Reading a minibinder's interface with aspartate kinase, mutation by mutation

Our target was aspartate kinase, the enzyme that phosphorylates aspartate. The site on it combined the face of a helix with a neighboring strand and nearby loops, and the binder was an 84-residue miniprotein that laid a sheet across that surface.

The target sequence was: MAGERDLRKLLGSMRPHLDPGRFVYAVVDGGVPEGVRPVVTVAEEEGLTLVVRQEDADAAGLEYSYVAGRITLRVHSALEAVGLTAAVAQALAEAGLSCNVVAGFHHDHLFVPYERAAEAVGLLERLAARYV

The starting binder was: QRYPKIVEMDEDVSVDGDKTYINLDEIFESGNEFLVAIIIDGDELFITAWNPYDGDQLSLHLSLDADDGEYDAAEQELLDFFNQ

Predicted starting complex, target first:
């Protein structure tokens, strides 16, 4: 329903959590392959981008190189809230860590390099601690 | 005394100014794998431990000025987490 809009409250209470599993990025020419349940789809001129669990990609024979962990920000943010995505992305960028943000209906989700996923959570906890 | 044994560990340490970033990939004798990150920033210590298979996560935040009781409690939380 309604989410939090106050940036300081959002940052102080975002409670980042790593979801289980490994996620990969693949592209297909047509629609979603049978038996694949993507967590994100993006239609692009080059094809349909899929973010899927690694085991699903492997089972479907999809090619990928980037392996991500998914962080869910457990605070309920309003879709029109300003600044949360920017603050999160900047905190990770300052540590040289890329992230890909997807705003869900209820939560923001971040895809970060799998091998640095626990570090990414720690960086976000550090950011949150500045506003508590 | 707790005895969770690490049978395989990969470690990466980087320093950027007065900040230290430690990433550990630990595999225990039980077969469980944990990704552990430690961030030291000034007087602040942030520890995140994560089991990538079931999603269990422990997040700890300590001041380096914390008393021994706080450090002992944090250490016990980590040991309990790894012994699952």

Every structure and outcome here was computed, so better and worse reflect a prediction and never a laboratory measurement. Each design was made from the current lead, the best binder up to that point, and compared with it. Mutations were always in the binder, and they carried forward only when a design took the lead.

We begin with p.Ala37Tyr. The alanine sat in the binder's third strand, against Ala118 and Glu119 of the target helix. I'd call this mutation a heavy loser for predicted binding. The binder could no longer be placed on the target with confidence, probably because a tyrosine ring could not fit where sheet and helix had been only a methyl group apart.

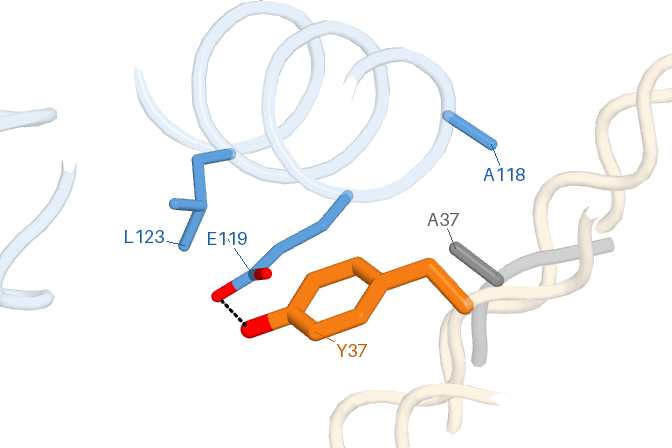
Here is p.Ala37Tyr, with the old side chain in gray, the new one in orange, and target Ala118, Glu119 and Leu123 in blue. Each close-up shows one of several predicted models, with close polar atoms joined by dashes; the text follows the consensus of the predictions, so the two can differ.

Next came p.Lys19Leu/p.Tyr21Val/p.Trp50Leu. In the second strand, the lysine had grazed target Arg126 and the tyrosine had covered target Glu119 and Leu123. In the fourth, the tryptophan had rested on target Leu18 and Tyr114 and hydrogen-bonded to that leucine's backbone. There was reason to expect stronger binding, and this design became the current lead. Leu19 now lay against target Arg126, Val21 kept target Glu119, and Leu50 met target Leu18, Ala117 and Ala118. Leucine may have suited the arginine's hydrocarbon stem better than a like-charged lysine, but no single mutation could be credited.

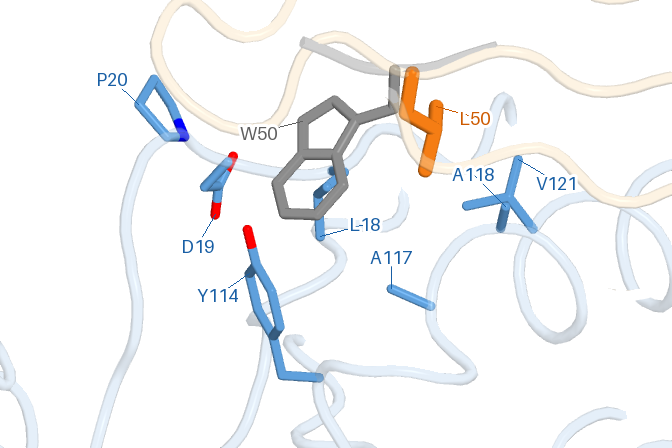
This is p.Trp50Leu among target Leu18, Tyr114, Ala117 and Ala118.

The design p.Leu50Met/p.Gly55Asn changed that leucine at position 50, along with a fifth-strand glycine whose backbone hydrogen-bonded to target His17. Here's what the pair did: it left predicted affinity about the same, so the lead stood. Met50 touched target Leu18, Ala118 and Val121, while Asn55 kept the backbone bond and added packing and a further hydrogen bond to target His17. Extra contacts, then, did not guarantee a gain.

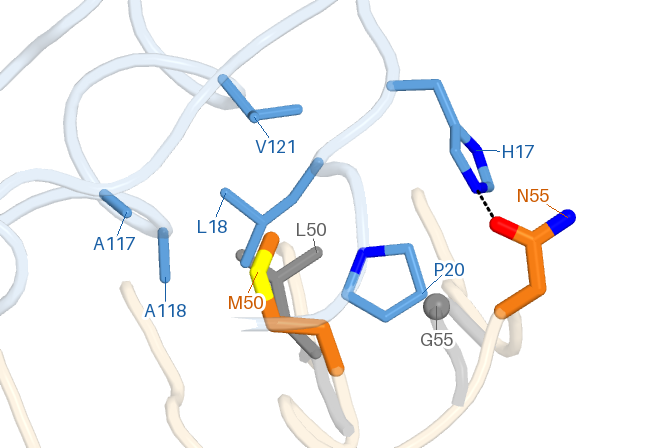
We see p.Leu50Met/p.Gly55Asn beside target His17, Leu18, Ala118 and Val121.

In p.Asn23His/p.Pro52Lys/p.Ser59Asn, each outgoing residue had made a hydrogen bond: the asparagine to target Glu119, the serine to target Glu125, and the loop proline, backbone to backbone, to target Gly21. The proline also leaned on target Tyr114. Relative to the current lead, these mutations greatly weakened the modelled association. No reliable complex emerged, and any of the three might have been responsible.

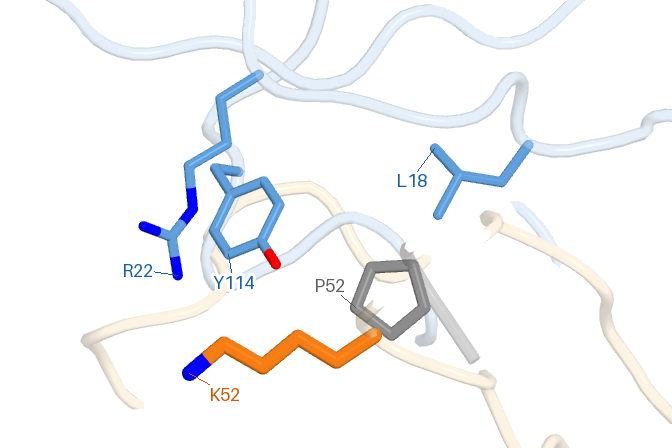
Here p.Pro52Lys is overlaid on the earlier design's pose, near target Leu18, Arg22 and Tyr114.

Then p.Gly55Ala altered only the glycine that bonded to target His17. Bearing this substitution, the binder was predicted to bind far less strongly, with no dependable placement. Size alone seemed a poor explanation, since the larger asparagine had been tolerated alongside Met50. Perhaps this position needed a backbone conformation that glycine and asparagine adopt more readily than alanine.

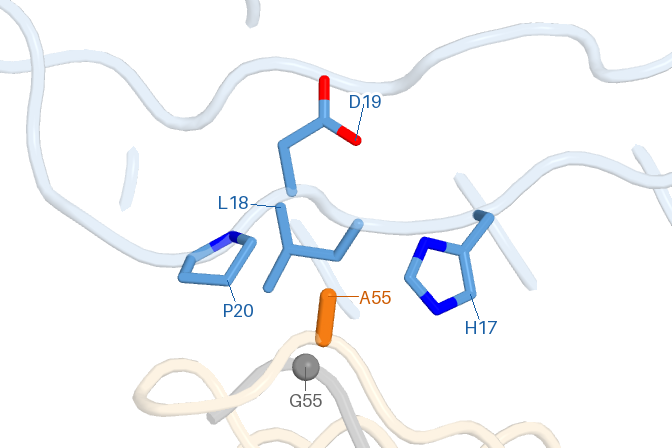
This overlay puts p.Gly55Ala on the earlier design's pose, by target His17, Leu18, Asp19 and Pro20.

With p.Phe46Glu we move to the fourth strand, where the phenylalanine lay over target Arg126 and Ala129. On the prediction, I'd call it a loser by a wide margin. The binder's position became uncertain. Although glutamate could in principle pair with the arginine, it gave up a broad nonpolar surface and probably brought negative charge close to target Glu125.

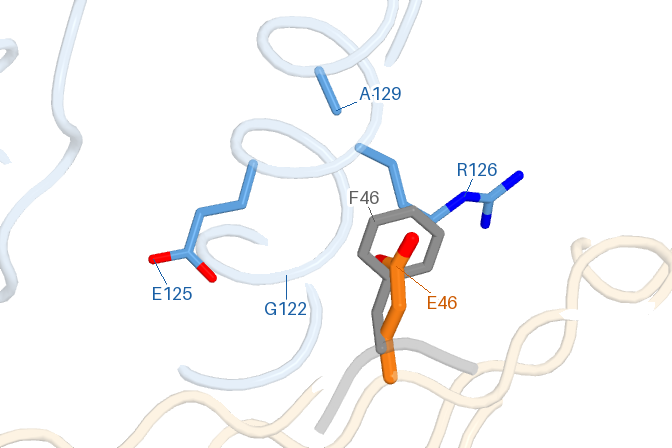
Here p.Phe46Glu appears with target Gly122, Glu125, Arg126 and Ala129.

The mutation p.His61Val replaced a fifth-strand histidine that only brushed target Ala129. There was reason to expect weaker binding from it. The valine found no consistent partner, and binder Phe46 lost target Ala129, though binder Asp16 picked up target Ala95. The histidine may have helped to seat the neighboring phenylalanine.

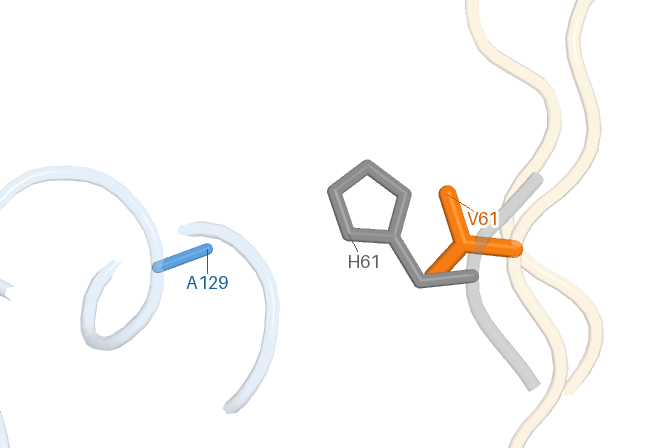
This view shows p.His61Val and target Ala129.

Along the same strand came p.Gln57Leu. The glutamine had hydrogen-bonded to the backbone of target Pro16 and Leu18 while resting on target His17. Here's what leucine did: it sharply lowered computed affinity. Leu57 touched target Val121 instead, and other contacts went, including the backbone bond from binder Pro52 to target Gly21. A hydrocarbon side chain cannot replace an amide's hydrogen bonds, and their loss probably loosened this whole edge.

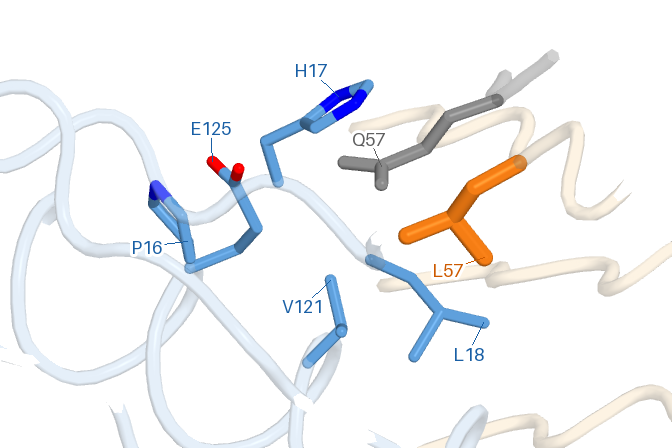
We see p.Gln57Leu with target Pro16, His17, Leu18 and Val121.

The design p.Val21Asn put a polar group in place of the valine lying against target Glu119. Relative to the current lead, it weakened the predicted association. Asn21 made no lasting contact, and binder Asn23 lost its hydrogen bond to target Glu119, which now met binder Lys5 and Val7. That lysine also came near the like-charged target Arg116. I suspect the binder shifted without valine's packing and its preference for strands.

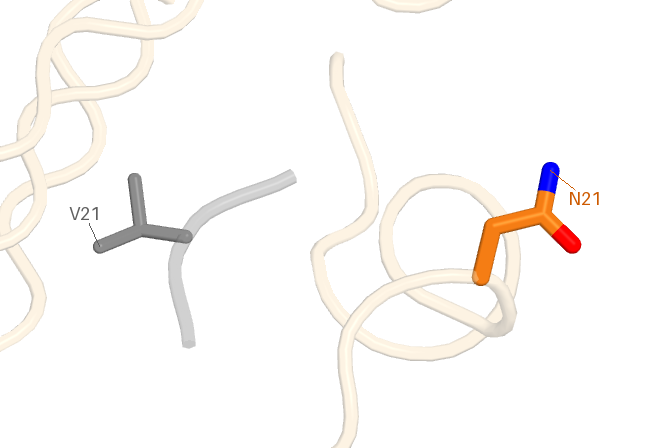
Here is p.Val21Asn, with the old binder overlaid on the new pose and no target residue near enough to draw.

Then came p.Tyr53Leu, at a loop tyrosine that skimmed target Pro20 and Arg22. Bearing this substitution, the binder was expected to bind more strongly, and it became the current lead. The leucine made only glancing contact with target Pro20, so the contacts did not explain the gain.

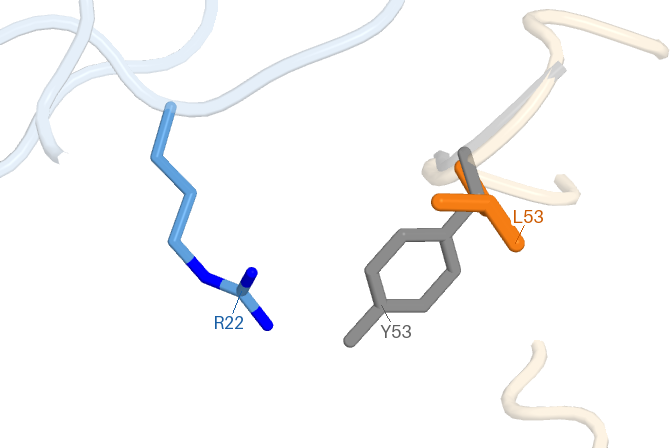
This view shows p.Tyr53Leu and target Arg22.

The mutation p.Leu50Trp restored the starting residue where leucine had been touching target Leu18, Ala117 and Ala118. I'd call it a winner for predicted binding, and it was carried forward. The tryptophan again spanned target Leu18 and Tyr114 and bonded to that leucine's backbone, although binder Pro52 lost its contact with the tyrosine. The broad ring probably filled this spot better, which suggested that the earlier triple mutation owed its gain to binder Leu19, Val21 or both.

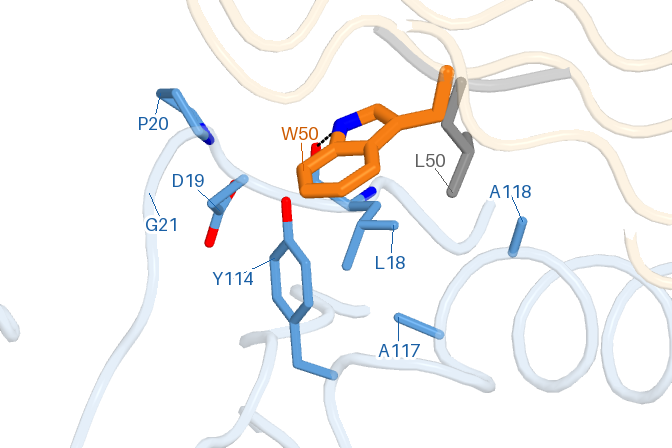
Here p.Leu50Trp sits among target Leu18, Tyr114, Ala117 and Ala118.

In p.Ile39Val/p.Phe46Val, the outgoing isoleucine had covered target Gly122 and Leu123, and the phenylalanine target Glu125, Arg126 and Ala129. There was reason to expect much weaker binding, and no trustworthy arrangement was found. The shorter side chains may have left gaps against the helix, though I cannot divide the loss between them.

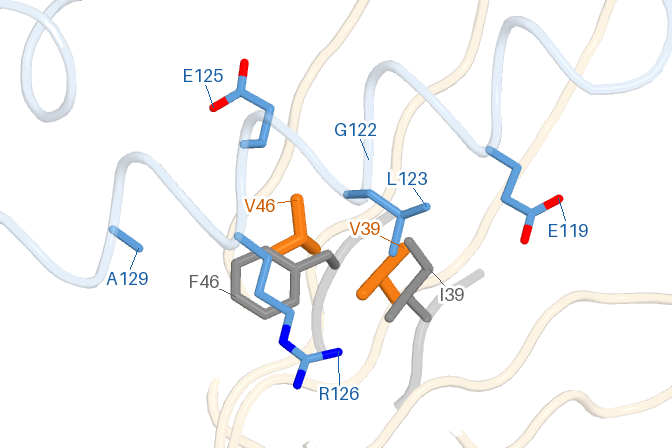
We see p.Ile39Val/p.Phe46Val facing target Gly122, Leu123, Glu125, Arg126 and Ala129.

The design p.Ala37Leu/p.Phe46Tyr enlarged the alanine beside target Ala118 and Glu119 and added a hydroxyl to the ring over target Glu125, Arg126 and Ala129. Here's what that did: it lowered predicted affinity steeply, leaving no convincing complex. Crowding at position 37 would fit the earlier result with tyrosine there, but the new hydroxyl could also have contributed.

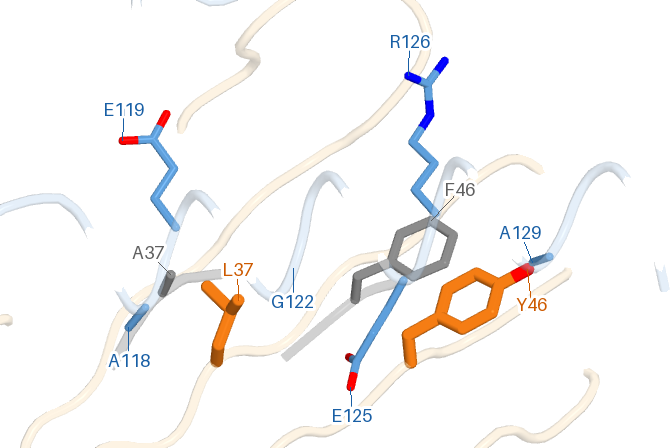
This is p.Ala37Leu/p.Phe46Tyr opposite target Ala118, Glu119, Glu125, Arg126 and Ala129.

With p.Val21Ala/p.Asn23Glu, both the valine resting on target Glu119 and the asparagine bonded to it were exchanged. Relative to the current lead, the modelled association was far weaker. Neither new residue held a contact. Binder Val7 and Met9 met the helix instead, while binder Leu19 left target Arg126 and binder Pro52 lost its backbone bond. Reduced packing and repulsion between the glutamates were both plausible causes.

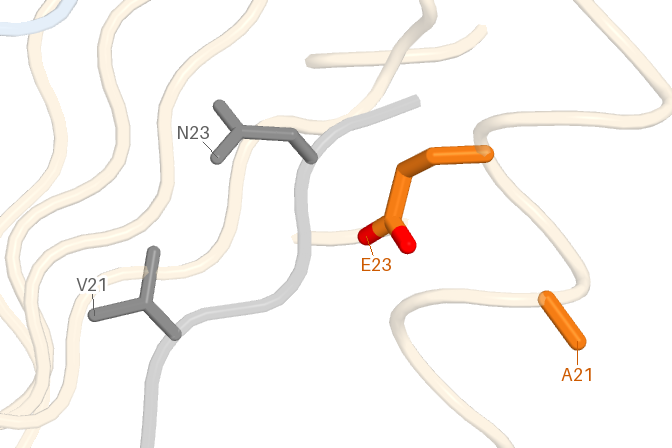
Here is p.Val21Ala/p.Asn23Glu, with the old binder placed on the new pose and no target residue in drawing range.

Then p.Val21Asn came up again, now in a lead carrying Leu53 and Trp50, with the valine still against target Glu119. Bearing this substitution, the binder was predicted to bind much less strongly. Asn21 again had no stable partner, binder Asn23 lost its hydrogen bond, and binder Leu19 came off target Arg126. A new salt bridge from binder Lys5 to target Glu119 did not compensate. The valine seemed to keep its whole strand engaged.

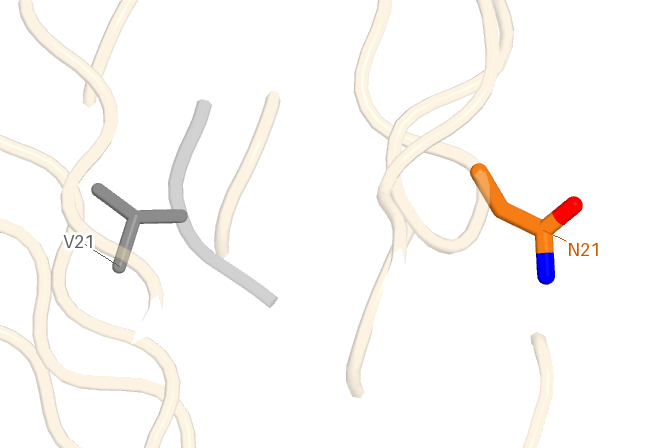
This overlay of the old binder on the new pose shows p.Val21Asn, with no target residue close enough to include.

The mutation p.Gln57Glu turned the amide that bonded to the backbone of target Pro16 and Leu18 into a carboxylate. I'd call it a major loser for computed binding, and it gave no credible placement. Glutamate has nearly glutamine's shape, but it is charged and cannot donate a hydrogen bond, so it probably could not satisfy a backbone carbonyl on the target.

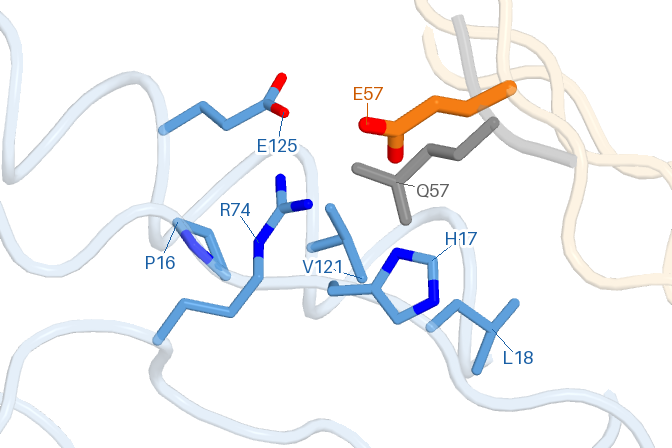
We see p.Gln57Glu near target Pro16, His17, Leu18 and Arg74.

In p.Glu33His/p.Ser59Asn, the third-strand glutamate had lightly touched target Arg22, and the serine had rested on target Glu125. There was reason to expect stronger binding, and this design became the current lead. His33 had no regular partner, and Asn59 stayed on target Glu125. Binder Pro52 regained target Tyr114, while binder Trp50 kept its packing but lost its hydrogen bond. These small shifts did not reveal which mutation helped. Still, the acceptance of Asn59 pointed toward His23 or Lys52 as the trouble in the earlier design containing all three.

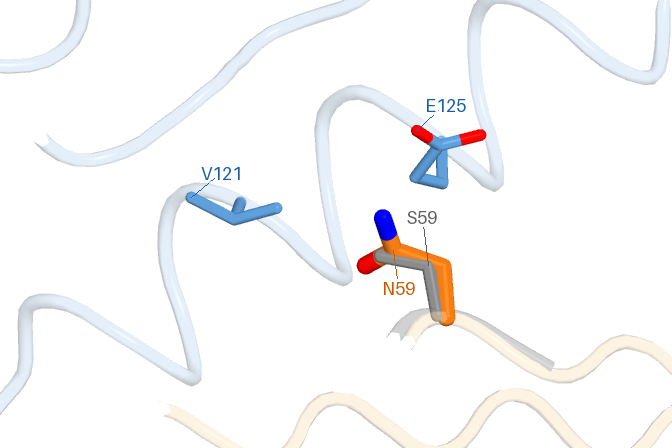
Here p.Ser59Asn is drawn with target Val121 and Glu125.

The design p.Gln57Asp revisited the glutamine that engaged target Pro16, His17 and Leu18. Here's what aspartate did: it greatly lowered expected affinity. It kept a hydrogen bond to the backbone of target Leu18 but lost the other two partners. As with leucine and glutamate, the likely problem was that it could not both donate and accept hydrogen bonds, and its reach was shorter too.

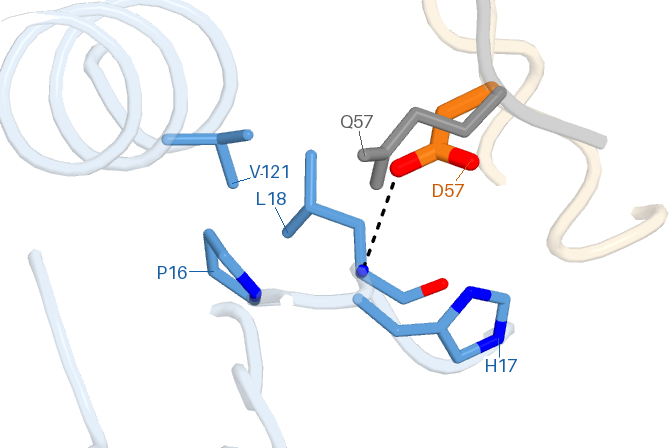
This is p.Gln57Asp beside target Pro16, His17, Leu18 and Val121.

With p.Thr48Ile/p.Gly55Tyr/p.Asn59Tyr, the residues replaced were a fourth-strand threonine against target Ala118 and Val121, the glycine now just skirting target His17, Leu18 and Pro20, and the asparagine on target Glu125. Relative to the current lead, the predicted association weakened severely, and the complex could not be modelled with confidence. All three added bulk, so crowding was plausible, though I cannot say where.

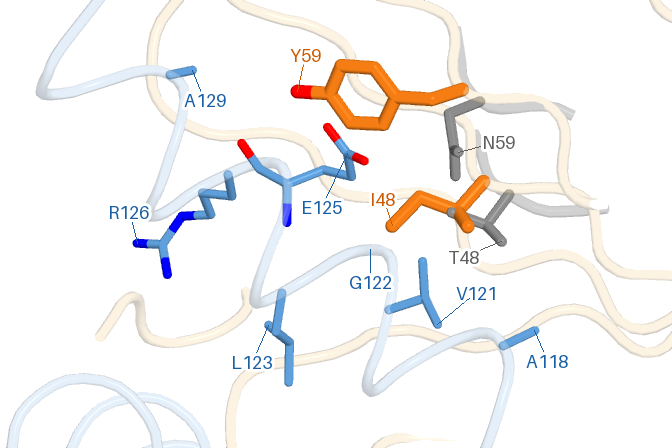
Here p.Thr48Ile/p.Asn59Tyr is overlaid on the earlier design's pose, with target Ala118, Val121, Gly122 and Glu125.

The best design overall was therefore the one that added p.Glu33His/p.Ser59Asn. It differed from the start by p.Lys19Leu/p.Tyr21Val/p.Glu33His/p.Tyr53Leu/p.Ser59Asn, and it was predicted to bind far better, with a confidently modelled interface.

Its sequence was: QRYPKIVEMDEDVSVDGDLTVINLDEIFESGNHFLVAIIIDGDELFITAWNPLDGDQLNLHLSLDADDGEYDAAEQELLDFFNQ

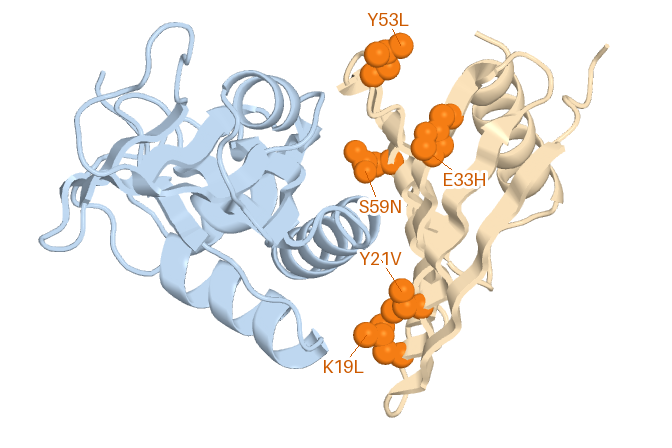
The whole final complex shows the target in pale blue and the binder in pale orange, with side chains that differ from the start as orange spheres.

So what did this target want? Against its helix, the predictions favored a closely fitted, mostly nonpolar binder face: small Ala37, branched Ile39, aromatic Phe46 and compact Thr48, although positions 39 and 48 were never changed alone. They favored binder Val21 and a neutral, hydrogen-bonding Asn23 at target Glu119. Binder Leu19 lay along target Arg126, whose salt bridge to binder Asp41 went untested. Toward the target's strand and loops, they favored the binder's broad Trp50 ring and especially its Gln57 amide, with Pro52 supplying a backbone bond and glycine, or perhaps asparagine, at position 55. At the binder's rim, they preferred leucine to tyrosine at 53 and histidine to valine at 61.

The predictions argued against bulk at binder position 37, an acid at 46, asparagine at 21, alanine at 55, trimming 39 and 46 together, and trading the amide at 57 for either a hydrocarbon or a carboxylate.